Target, a DUF1488 domain-containing protein from Caballeronia: MDTLSVTEIVLATDGAAVEFPIFVGGREVRCLLTRDALEQFFWLPPDASEARVRKAFADGRNRIFALAVRRAMRAKTDSLKLTASDFER

Starting antibody Fv, with heavy (HC) and light (LC) chains each numbered sequentially: VH: EVKLQESGPGLVAPSQSLSITCTVSGFSLTIFGVNWVRQPPGKGLEWLGMINRDGDTYYNSALKSRLSISKDNSKSQVFLKMNSLQTDDTARYYCARPLINELMIGMAYWGQGTSVTVSS VL: DIELTQSPASLAVSLGQRATISCRASKSLDFFELELLFWYQQKPGQPPKLLIYLAEYRDSGVPDRFWGSGSGTDFTLNIHPVEEEDAATYYCQHSLEFPYTFGAGTKLEIK

Co-folded model of the target and the binder:
């Protein structure tokens, strides 16, 4: 699964999350991924720079988007919050 | 409304090259990728390749040496080129947009296809 | 390349009955708990139409009588009750890795 393009992501002003859209079935879903999830499951150091956050997201992109898609199918809402607990299986 | 429309030569002689244009509307090629699929008359579907939003291309293993996919984002066009055509390349050629774009999976929107016959 | 084996190649089903179409993959299609398997319907003279994505979810506007199931390597498309308009060829397709491939198709006829 090496075809994924870099998606526009937006860092929340308080630094606690990363926002990004996904498009599923012609529907846009706004996703929020907590910084804690990136730190716990995607090797983001504490107090990391914006560049490090973007790299952590990019390196974990396939897993992050797969989870977001699964959640979007279940919730059928226009927004989702993805936390560290979503990656614990 | 998402639309894709293929335009091609119709009839091509063996050993020549095929060029097909997919013109899209209702979405941006800077955001979505495009797949190419063909179907010989009376036969099944064959995935040919795709181009993602960043211009990276991926091809069917058996056809890779003969295929080239490119695009022009500003013209909303995706191009398929296939070299060294043979009669078994006779098919209907489709372009299709992904269902789940970020994973580049599924094919939710299809053009009507363009028929290509390879014959002397 | 991943092979998808569809069975049967064709079937004839009476109105109101169940049609069951199988797709078996040469490799597990699981990707982080998504099953990267898709079902398409194609009527003569038309492009394929997406029916089922991620093995089990109906695309927008697809009637409830279509449903998909399965995981790993074994997947099924069910149609119940079968209606006249369901006469078509059905294809499975995977998106686990390149190249993407389709099954050979299953032709459904109404008898």
């Amino acid at each position: 699964m090496d075809t994924l393009s870099v998606t526009e992501i937006v860092l929340a002003t308080d630094g606690a999350a990363v926002e990004f859209p996904i498009f599923v079935g012609g529907r846009e879903v706004r996703c929020l991924l907590t910084r804690d999830a990136l730190e716990q499951f995607f090797w983001l150091p504490p107090d990391a720079s914006e560049a490090r956050v973007r790299k952590a997201f990019a390196d974990g992109r396939n897993r992050i988007f797969a989870l977001a898609v699964r959640r979007a199918m279940r919730a059928k809402t226009d927004s989702l919050k993805l936390t560290a607990s979503d990656f614990e299986r | 409304e998402v639309k894709l429309q293929e335009s091609g030569p119709g009839l091509v002689a063996p050993s020549q090259s095929l060029s097909i244009t997919c013109t899209v509307s209702g979405f941006s090629l800077t955001i979505f990728g495009v797949n190419w699929v063909r179907q010989p008359p009376g036969k099944g579907l064959e995935w040919l390749g795709m181009i993602n939003r960043d211009g990276d291309t991926y091809y069917n293993s058996a056809l890779k040496s003969r295929l080239s996919i490119s695009k022009d984002n500003s013209k909303s066009q995706v191009f398929l080129k296939m070299n060294s055509l043979q009669t078994d390349d006779t098919a209907r050629y489709y372009c299709a947009r992904p269902l789940i774009n970020e994973l580049m999976i599924g094919m939710a929107y299809w053009g009507q296809g363009t028929s290509v016959t390879v014959s002397s | 390349d991943i092979e998808l084996t569809q069975s049967p190649a064709s079937l004839a089903v009476s109105l109101g009955q169940r049609a069951t179409i199988s797709c078996r993959a040469s490799k597990s299609l699981d990707f982080f708990e998504l099953e990267l398997l898709f079902w398409y319907q194609q009527k003569p003279g038309q492009p394929p139409k997406l029916l089922i994505y991620l093995a089990e979810y109906r695309d927008s506007g697809v009637p409830d009588r279509f449903w998909g199931s399965g995981s790993g390597t074994d997947f099924t498309l069910n149609i119940h009750p079968v209606e006249e308009e369901d006469a078509a060829t059905y294809y499975c397709q995977h998106s686990l890795e390149f190249p993407y491939t389709f099954g050979a198709g299953t032709k459904l006829e109404i008898k």

All structures and binding outcomes here are computed predictions, not laboratory measurements.

## Mutant 1

The edits are E to F at HC position 102, Y to R at LC position 53 and Y to F at LC position 57. HC E102 lies against target I22 and F65 and hydrogen-bonds to the target F23 backbone, while both tyrosines touch target M73. Once these edits are made, the binder is predicted to grip the target more tightly than the starting design does, and all are carried forward.

HC F102 keeps target I22 and F65 and adds V69, while HC N101 takes over the hydrogen bond. LC R53 and F57 stay on target M73, the latter also reaching R74. Phenylalanine probably suits the nonpolar patch better than a carboxylate, although its effect is not isolated.

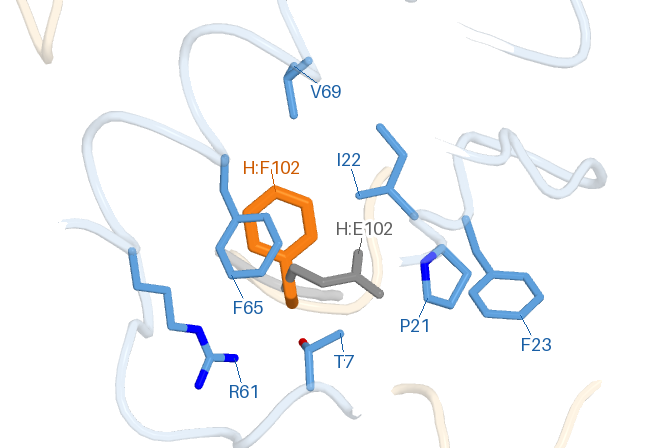
E to F at HC position 102 near target I22, F65 and V69, with the old side chain gray, the new one orange and target residues blue. In every panel, a dashed line is a polar contact in that particular model; only those that persist from model to model count as bonds in the text.

## Mutant 2

This mutant changes L to Y at HC position 103, S to D at LC position 95 and Y to V at LC position 100. The leucine grazes target T3 and V69, the serine grazes M1, and LC Y100 has no persistent contact. The edits make the binder bind about as well as the best design so far in the prediction, and are not kept.

HC Y103 meets target M1, L4 and F65, while the LC positions remain peripheral. The added packing brings no evident net benefit.

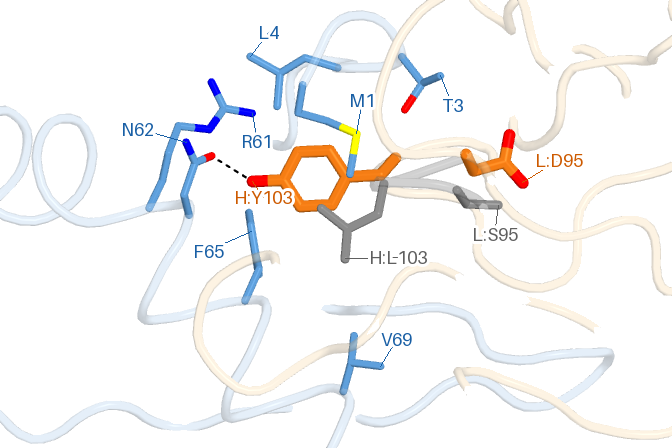
L to Y at HC position 103 and S to D at LC position 95, with target M1, L4 and F65.

## Mutant 3

The HC edits are L to I at position 99, N to G at 101 and F to Y at 102. The old residues contact, respectively, target G25 and M73, target F23, and target I22, F65 and V69. Carrying these edits, the binder forms a modelled interaction weaker than that of the best design so far.

HC I99 loses target M73, HC G101 retains only backbone pairing with F23, and HC Y102 leaves the nonpolar patch for target S5 and F23. Burying a hydroxyl may be costly, but the other losses could also account for the result.

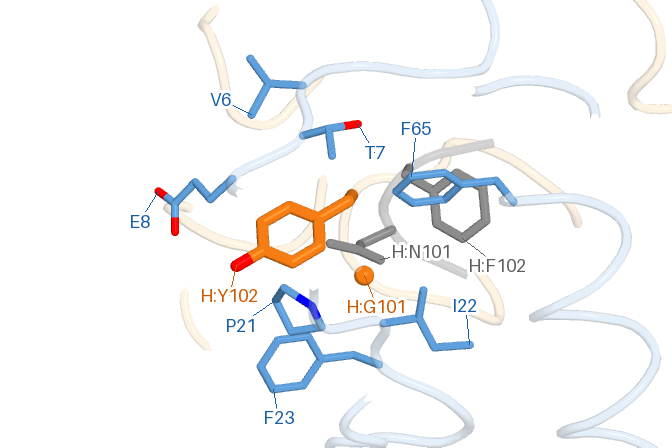
F to Y at HC position 102 and N to G at HC position 101, with target I22, F23 and F65.

## Mutant 4

The edits are D to Q at HC position 54, which skims target S5 and V6, and I to W at HC position 100, which rests on target V24 and V69. With these made, the binder is expected to grip far more loosely than the best design so far.

No reliable binding geometry emerges. Tryptophan may be too large for the space the isoleucine fills.

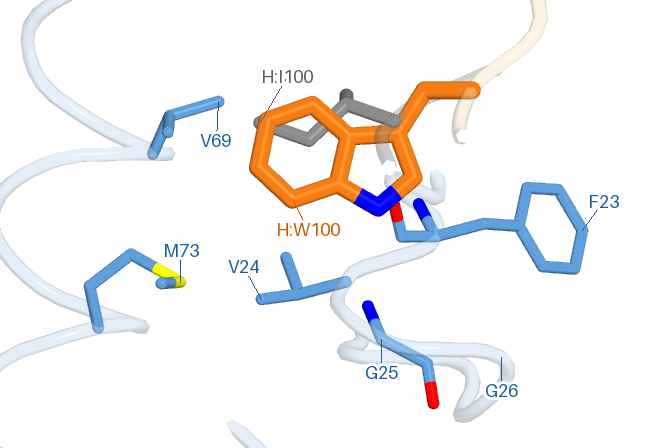
I to W at HC position 100, with target V24, V69 and M73.

## Mutant 5

L to K at HC position 99 accompanies F to N at LC position 32. The leucine pairs with the target G25 backbone and touches M73, and the phenylalanine covers target N62 and R63. The pair makes predicted binding far worse than that of the best design so far.

The binder cannot be placed with confidence. Both edits put polar groups where nonpolar side chains were packed, so either could be responsible.

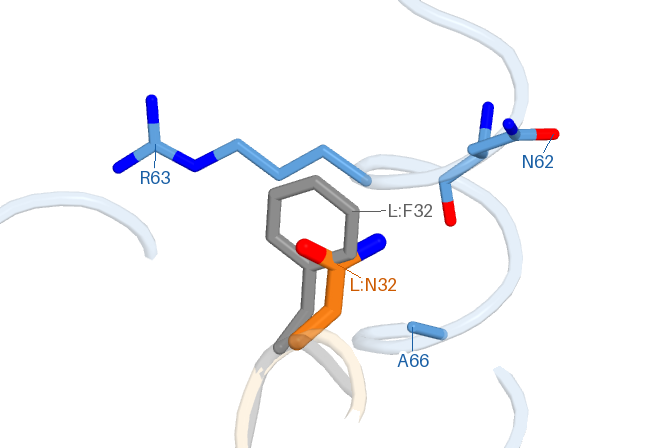
F to N at LC position 32, superposed on the earlier design's pose beside target N62, R63 and A66.

## Mutant 6

The edits are Y to E at HC position 58, marginally in contact with target D2, and L to D at LC position 34, seated on target A66, V69 and R70. Carrying them, the binder forms a far weaker computed interaction than the best design so far.

The new contacts are uncertain. Aspartate against this helical surface would probably shed water at a cost while providing little nonpolar packing.

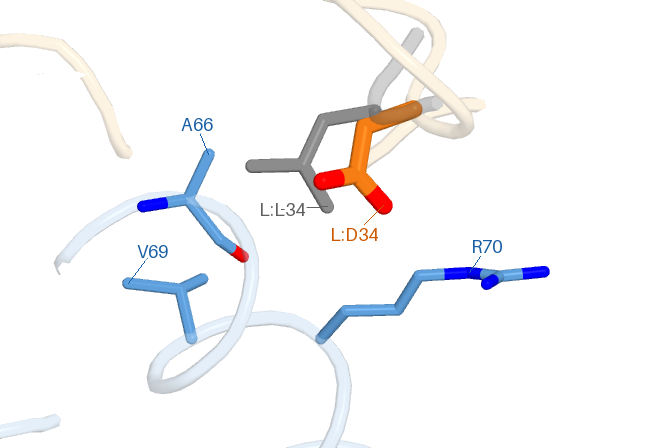
L to D at LC position 34, superposed on the earlier design's pose beside target A66, V69 and R70.

## Mutant 7

The LC changes from L to P at position 36, which brushes target M1, and from L to D at position 54, which lies on target M73. Once both edits are made, the modelled grip is looser than that of the best design so far.

LC P36 has no lasting contact, while LC D54 keeps target M73 and gains a salt bridge to R70. These contacts do not explain the decline; proline may distort its loop.

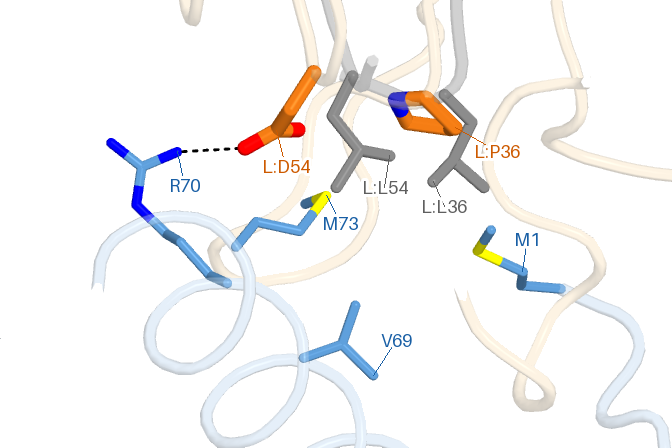
L to D at LC position 54 and L to P at LC position 36, with target M1, R70 and M73.

## Mutant 8

The edits are D to L at HC position 56, L to R at HC position 99 and L to I at LC position 34. The aspartate has no stable contact, HC L99 meets target G25 and M73, and LC L34 meets target A66, V69 and R70. Together the edits are predicted to make the binder bind far worse than the best design so far.

The complex is too uncertain to assign contacts. As in mutant 5, a positive charge at HC 99 may be unfavorable, though altered branching at LC 34 could also matter.

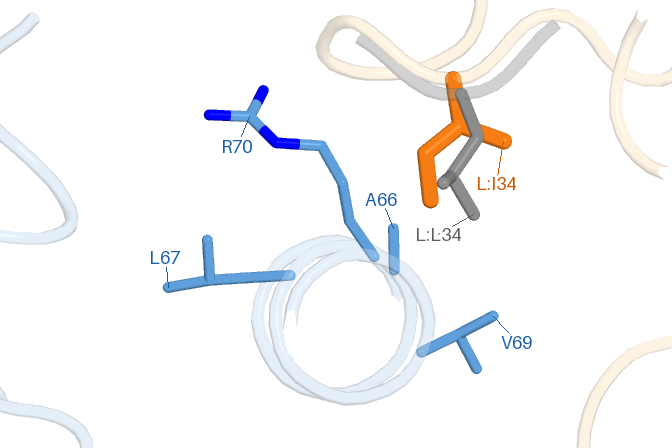
L to I at LC position 34, with target A66, V69 and R70.

## Mutant 9

M to D at HC position 104 is combined with F to Y at LC position 32. The methionine makes no consistent contact, and the phenylalanine lies over target N62 and R63. Carrying these edits, the binder forms a predicted interaction stronger than that of the best design so far, and both are carried forward.

LC Y32 keeps those partners, adds target A66 and forms a backbone hydrogen bond to R70. HC D104 only grazes target T3. Broader coverage of the helix is a plausible cause, but the edits are not tested separately.

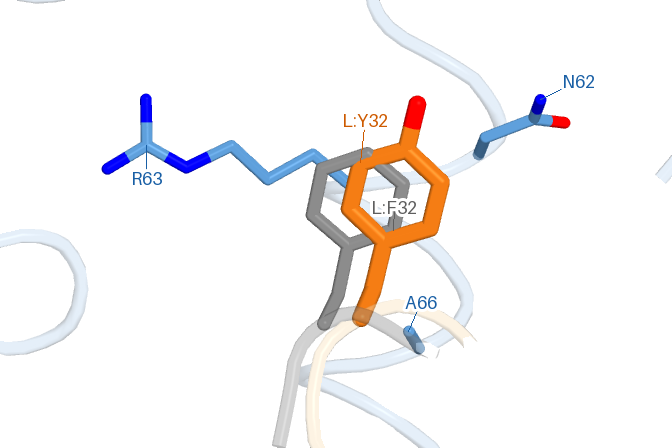
F to Y at LC position 32, with target N62, R63 and A66.

## Mutant 10

The edits are F to E at HC position 102, D to Q at HC position 104 and L to E at LC position 96. The phenylalanine now sits among target L4, P21, I22 and F65, while the others skim target T3 and M1, respectively. Once edited, the binder is expected to grip more loosely than the best design so far.

HC E102 keeps target I22 and F65 and hydrogen-bonds to T7, but loses L4 and P21. The other edited residues remain marginal. Together with mutant 1, this suggests that the patch favors a nonpolar ring.

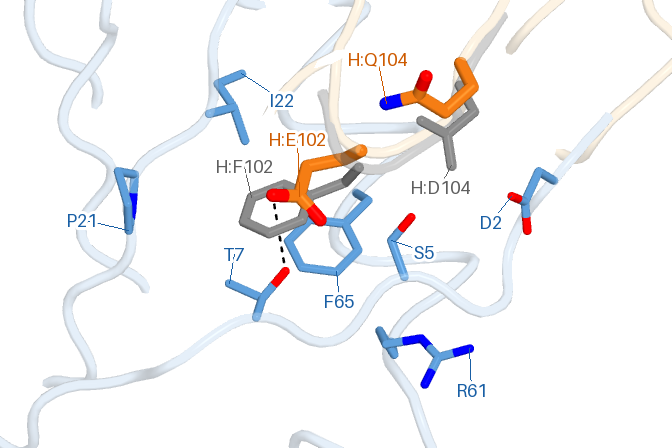
F to E at HC position 102 and D to Q at HC position 104, with target D2, T7, I22 and F65.

## Mutant 11

This mutant changes R to A at HC position 97, Y to R at LC position 32 and L to F at LC position 54. The arginine hydrogen-bonds to the target G25 backbone, the tyrosine contacts target N62, R63, A66 and R70, and the leucine touches target M73. The edits make computed binding far worse than that of the best design so far.

No dependable pose results. Repulsion between LC R32 and target R63 is one possible cause.

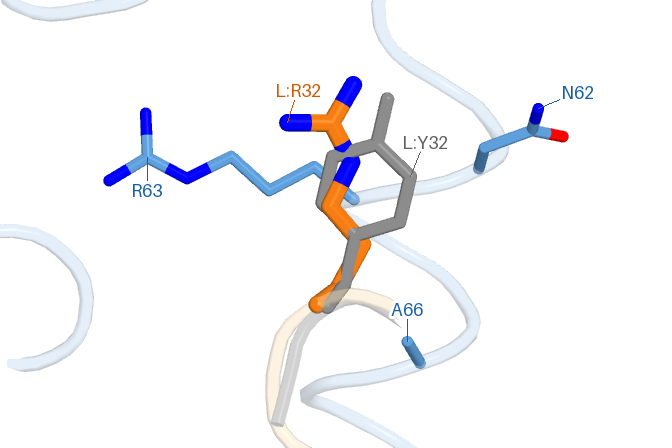
Y to R at LC position 32, with target N62, R63 and A66.

## Mutant 12

The edits are F to L at HC position 32, which touches target F23, and Y to F at LC position 32, which contacts target N62, R63, A66 and R70. With both, the binder forms a weaker predicted interaction than the best design so far.

HC L32 loses target F23, LC F32 loses target A66, and the pose shifts, breaking the hydrogen bonds to target G25. Either of the replaced aromatic residues may help to orient the binder.

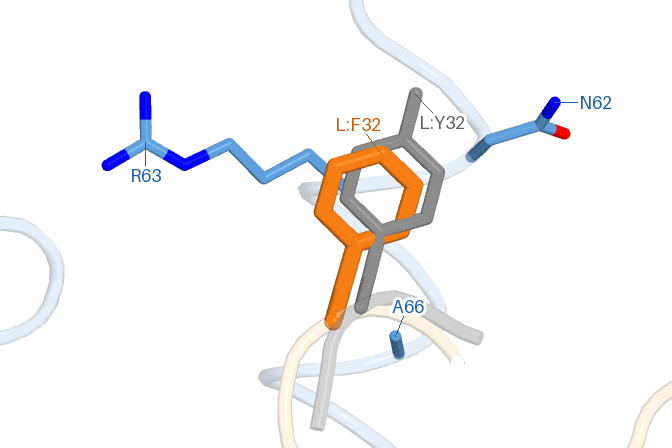
Y to F at LC position 32, with target N62, R63 and A66.

## Mutant 13

I to V at HC position 100 accompanies E to V at LC position 33. The isoleucine rests on target V24 and V69, and the glutamate lies along target R70 in a salt bridge. Once these edits are made, the binder is predicted to grip more tightly than the best design so far, and both are carried forward.

HC V100 keeps the same partners. LC V33 fits against target A66, L67 and R70 with a backbone hydrogen bond to R70, and LC E56 now supplies the salt bridge. The pair probably gains nonpolar packing without giving up charge pairing.

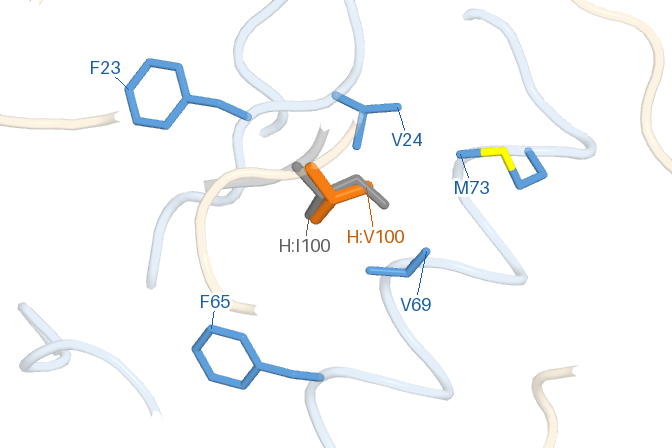
I to V at HC position 100, with target V24 and V69.

## Mutant 14

The LC edits are V to G at position 33, which covers target A66, L67 and R70, and R to Y at framework position 53, which touches target M73. They make modelled binding far worse than that of the best design so far.

LC G33 retains only the backbone hydrogen bond, and LC Y32 and L54 also lose packing. LC Y53 still reaches target M73. Removing the valine side chain and loosening its loop seems the likelier cause.

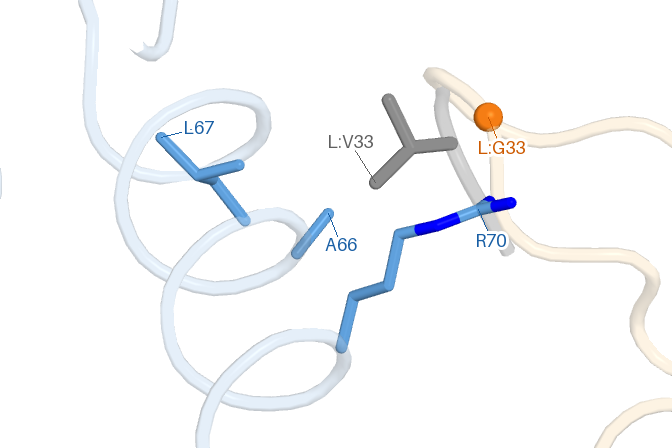
V to G at LC position 33, with target A66, L67 and R70.

## Mutant 15

The HC edits are R to L at position 97, hydrogen-bonded to the target G25 backbone, and L to W at position 103, resting on target L4. Carrying them, the binder forms a computed interaction that roughly matches that of the best design so far, and neither is kept.

HC L97 loses steady contact, while HC W103 spreads over target M1, N62, F65 and A66. Gain and loss may cancel, or both may be small.

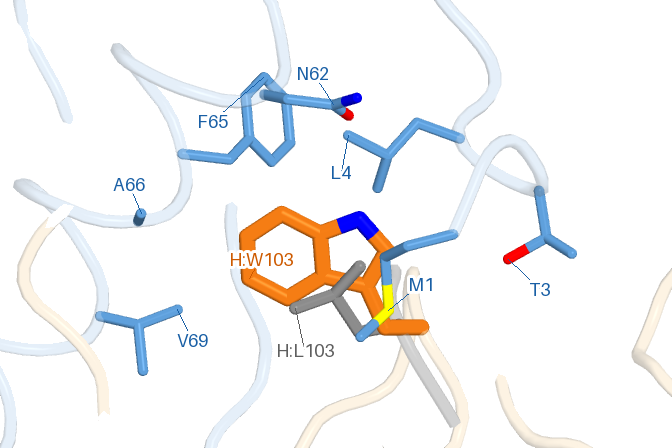
L to W at HC position 103, with target M1, N62, F65 and A66.

## Mutant 16

The edits are N to D at HC position 101 and V to E at LC position 33. The asparagine lies against target F23 and hydrogen-bonds to its backbone, and the valine covers target A66, L67 and R70. Once both are made, the predicted grip is far looser than that of the best design so far.

HC D101 leaves target F23 and merely brushes D2. LC E33 trades its packing for a salt bridge to target R70, which LC E56 loses. Earlier designs accommodate LC E33, so the size of the drop may reflect the aspartate, whose charged side chain cannot donate a hydrogen bond.

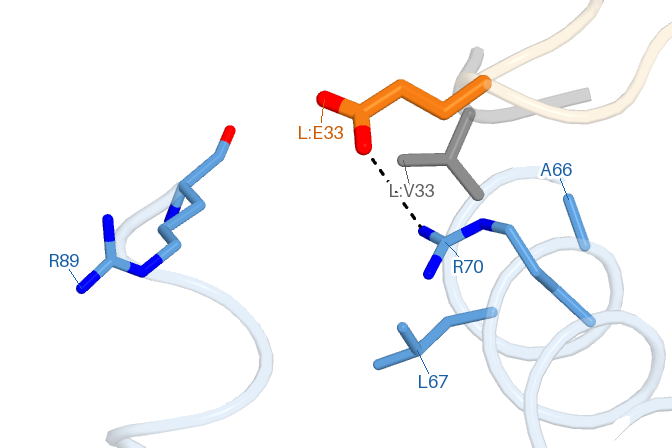
V to E at LC position 33, with target A66, L67 and R70.

## Mutant 17

D to N at HC position 54, which skims target S5, is paired with L to N at LC position 34, seated on target A66, V69 and R70. The edits are predicted to make the binder bind far worse than the best design so far.

HC N54 stays peripheral. LC N34 hydrogen-bonds to the target A66 backbone but loses the leucine's packing, and LC V33 loses target A66. The polar contact probably cannot replace the nonpolar fit.

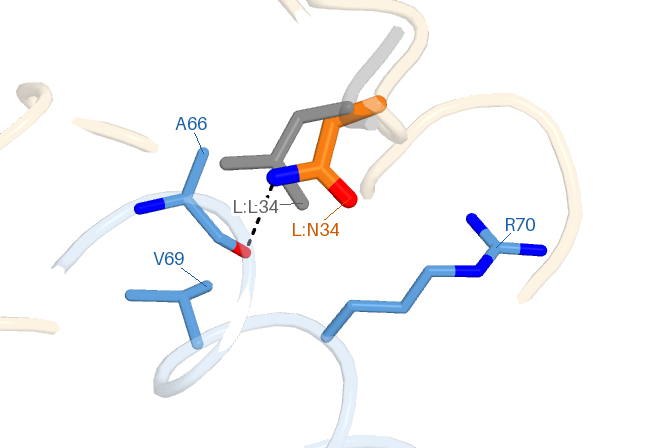
L to N at LC position 34, with target A66, V69 and R70.

## Final design and target preferences

The best design overall is mutant 13: VH: EVKLQESGPGLVAPSQSLSITCTVSGFSLTIFGVNWVRQPPGKGLEWLGMINRDGDTYYNSALKSRLSISKDNSKSQVFLKMNSLQTDDTARYYCARPLVNFLDIGMAYWGQGTSVTVSS VL: DIELTQSPASLAVSLGQRATISCRASKSLDFYVLELLFWYQQKPGQPPKLLIRLAEFRDSGVPDRFWGSGSGTDFTLNIHPVEEEDAATYYCQHSLEFPYTFGAGTKLEIK

It carries HC V100, F102 and D104 and LC Y32, V33, R53 and F57. It is predicted to bind far better than the starting design, with a confidently modelled interface.

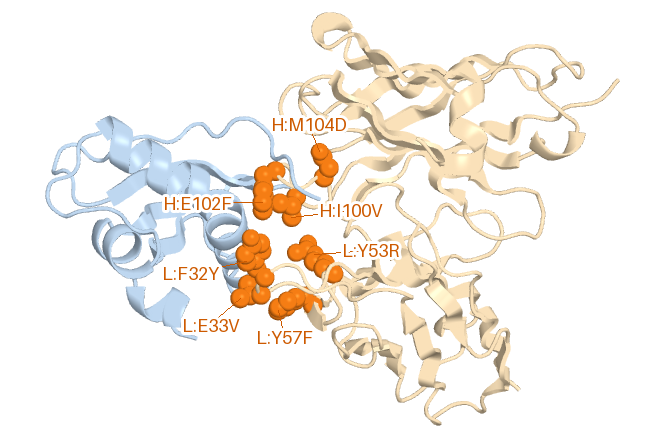
The whole final complex, with the target pale blue, the binder pale orange and side chains that differ from the start as orange spheres.

Along target residues F23 to G25, the predictions favor hydrogen bonds to the backbone from HC L99 and N101 in the third HC loop, with aromatic HC F32 against target F23. Beside this strand, they favor a compact aliphatic residue at HC 100 on target V24 and V69, and phenylalanine at HC 102 on target L4, F65 and V69.

On the target helix from N62 to R74, they favor tyrosine at LC 32, valine at LC 33 and leucine at LC 34, clustered around target A66. LC R53, L54 and F57 cover target M73, and LC E56 pairs with target R70. HC 103 accepts larger aromatic residues without evident gain.

The predictions disfavor designs with charge at HC 99, 101 or 102, tryptophan at HC 100, a nonaromatic residue at LC 32, glycine or glutamate at LC 33, or any tested replacement of LC L34. Because every mutant combines edits, these preferences are inferences, but exchanging nonpolar packing for a new hydrogen bond or salt bridge repeatedly accompanies weaker predicted binding.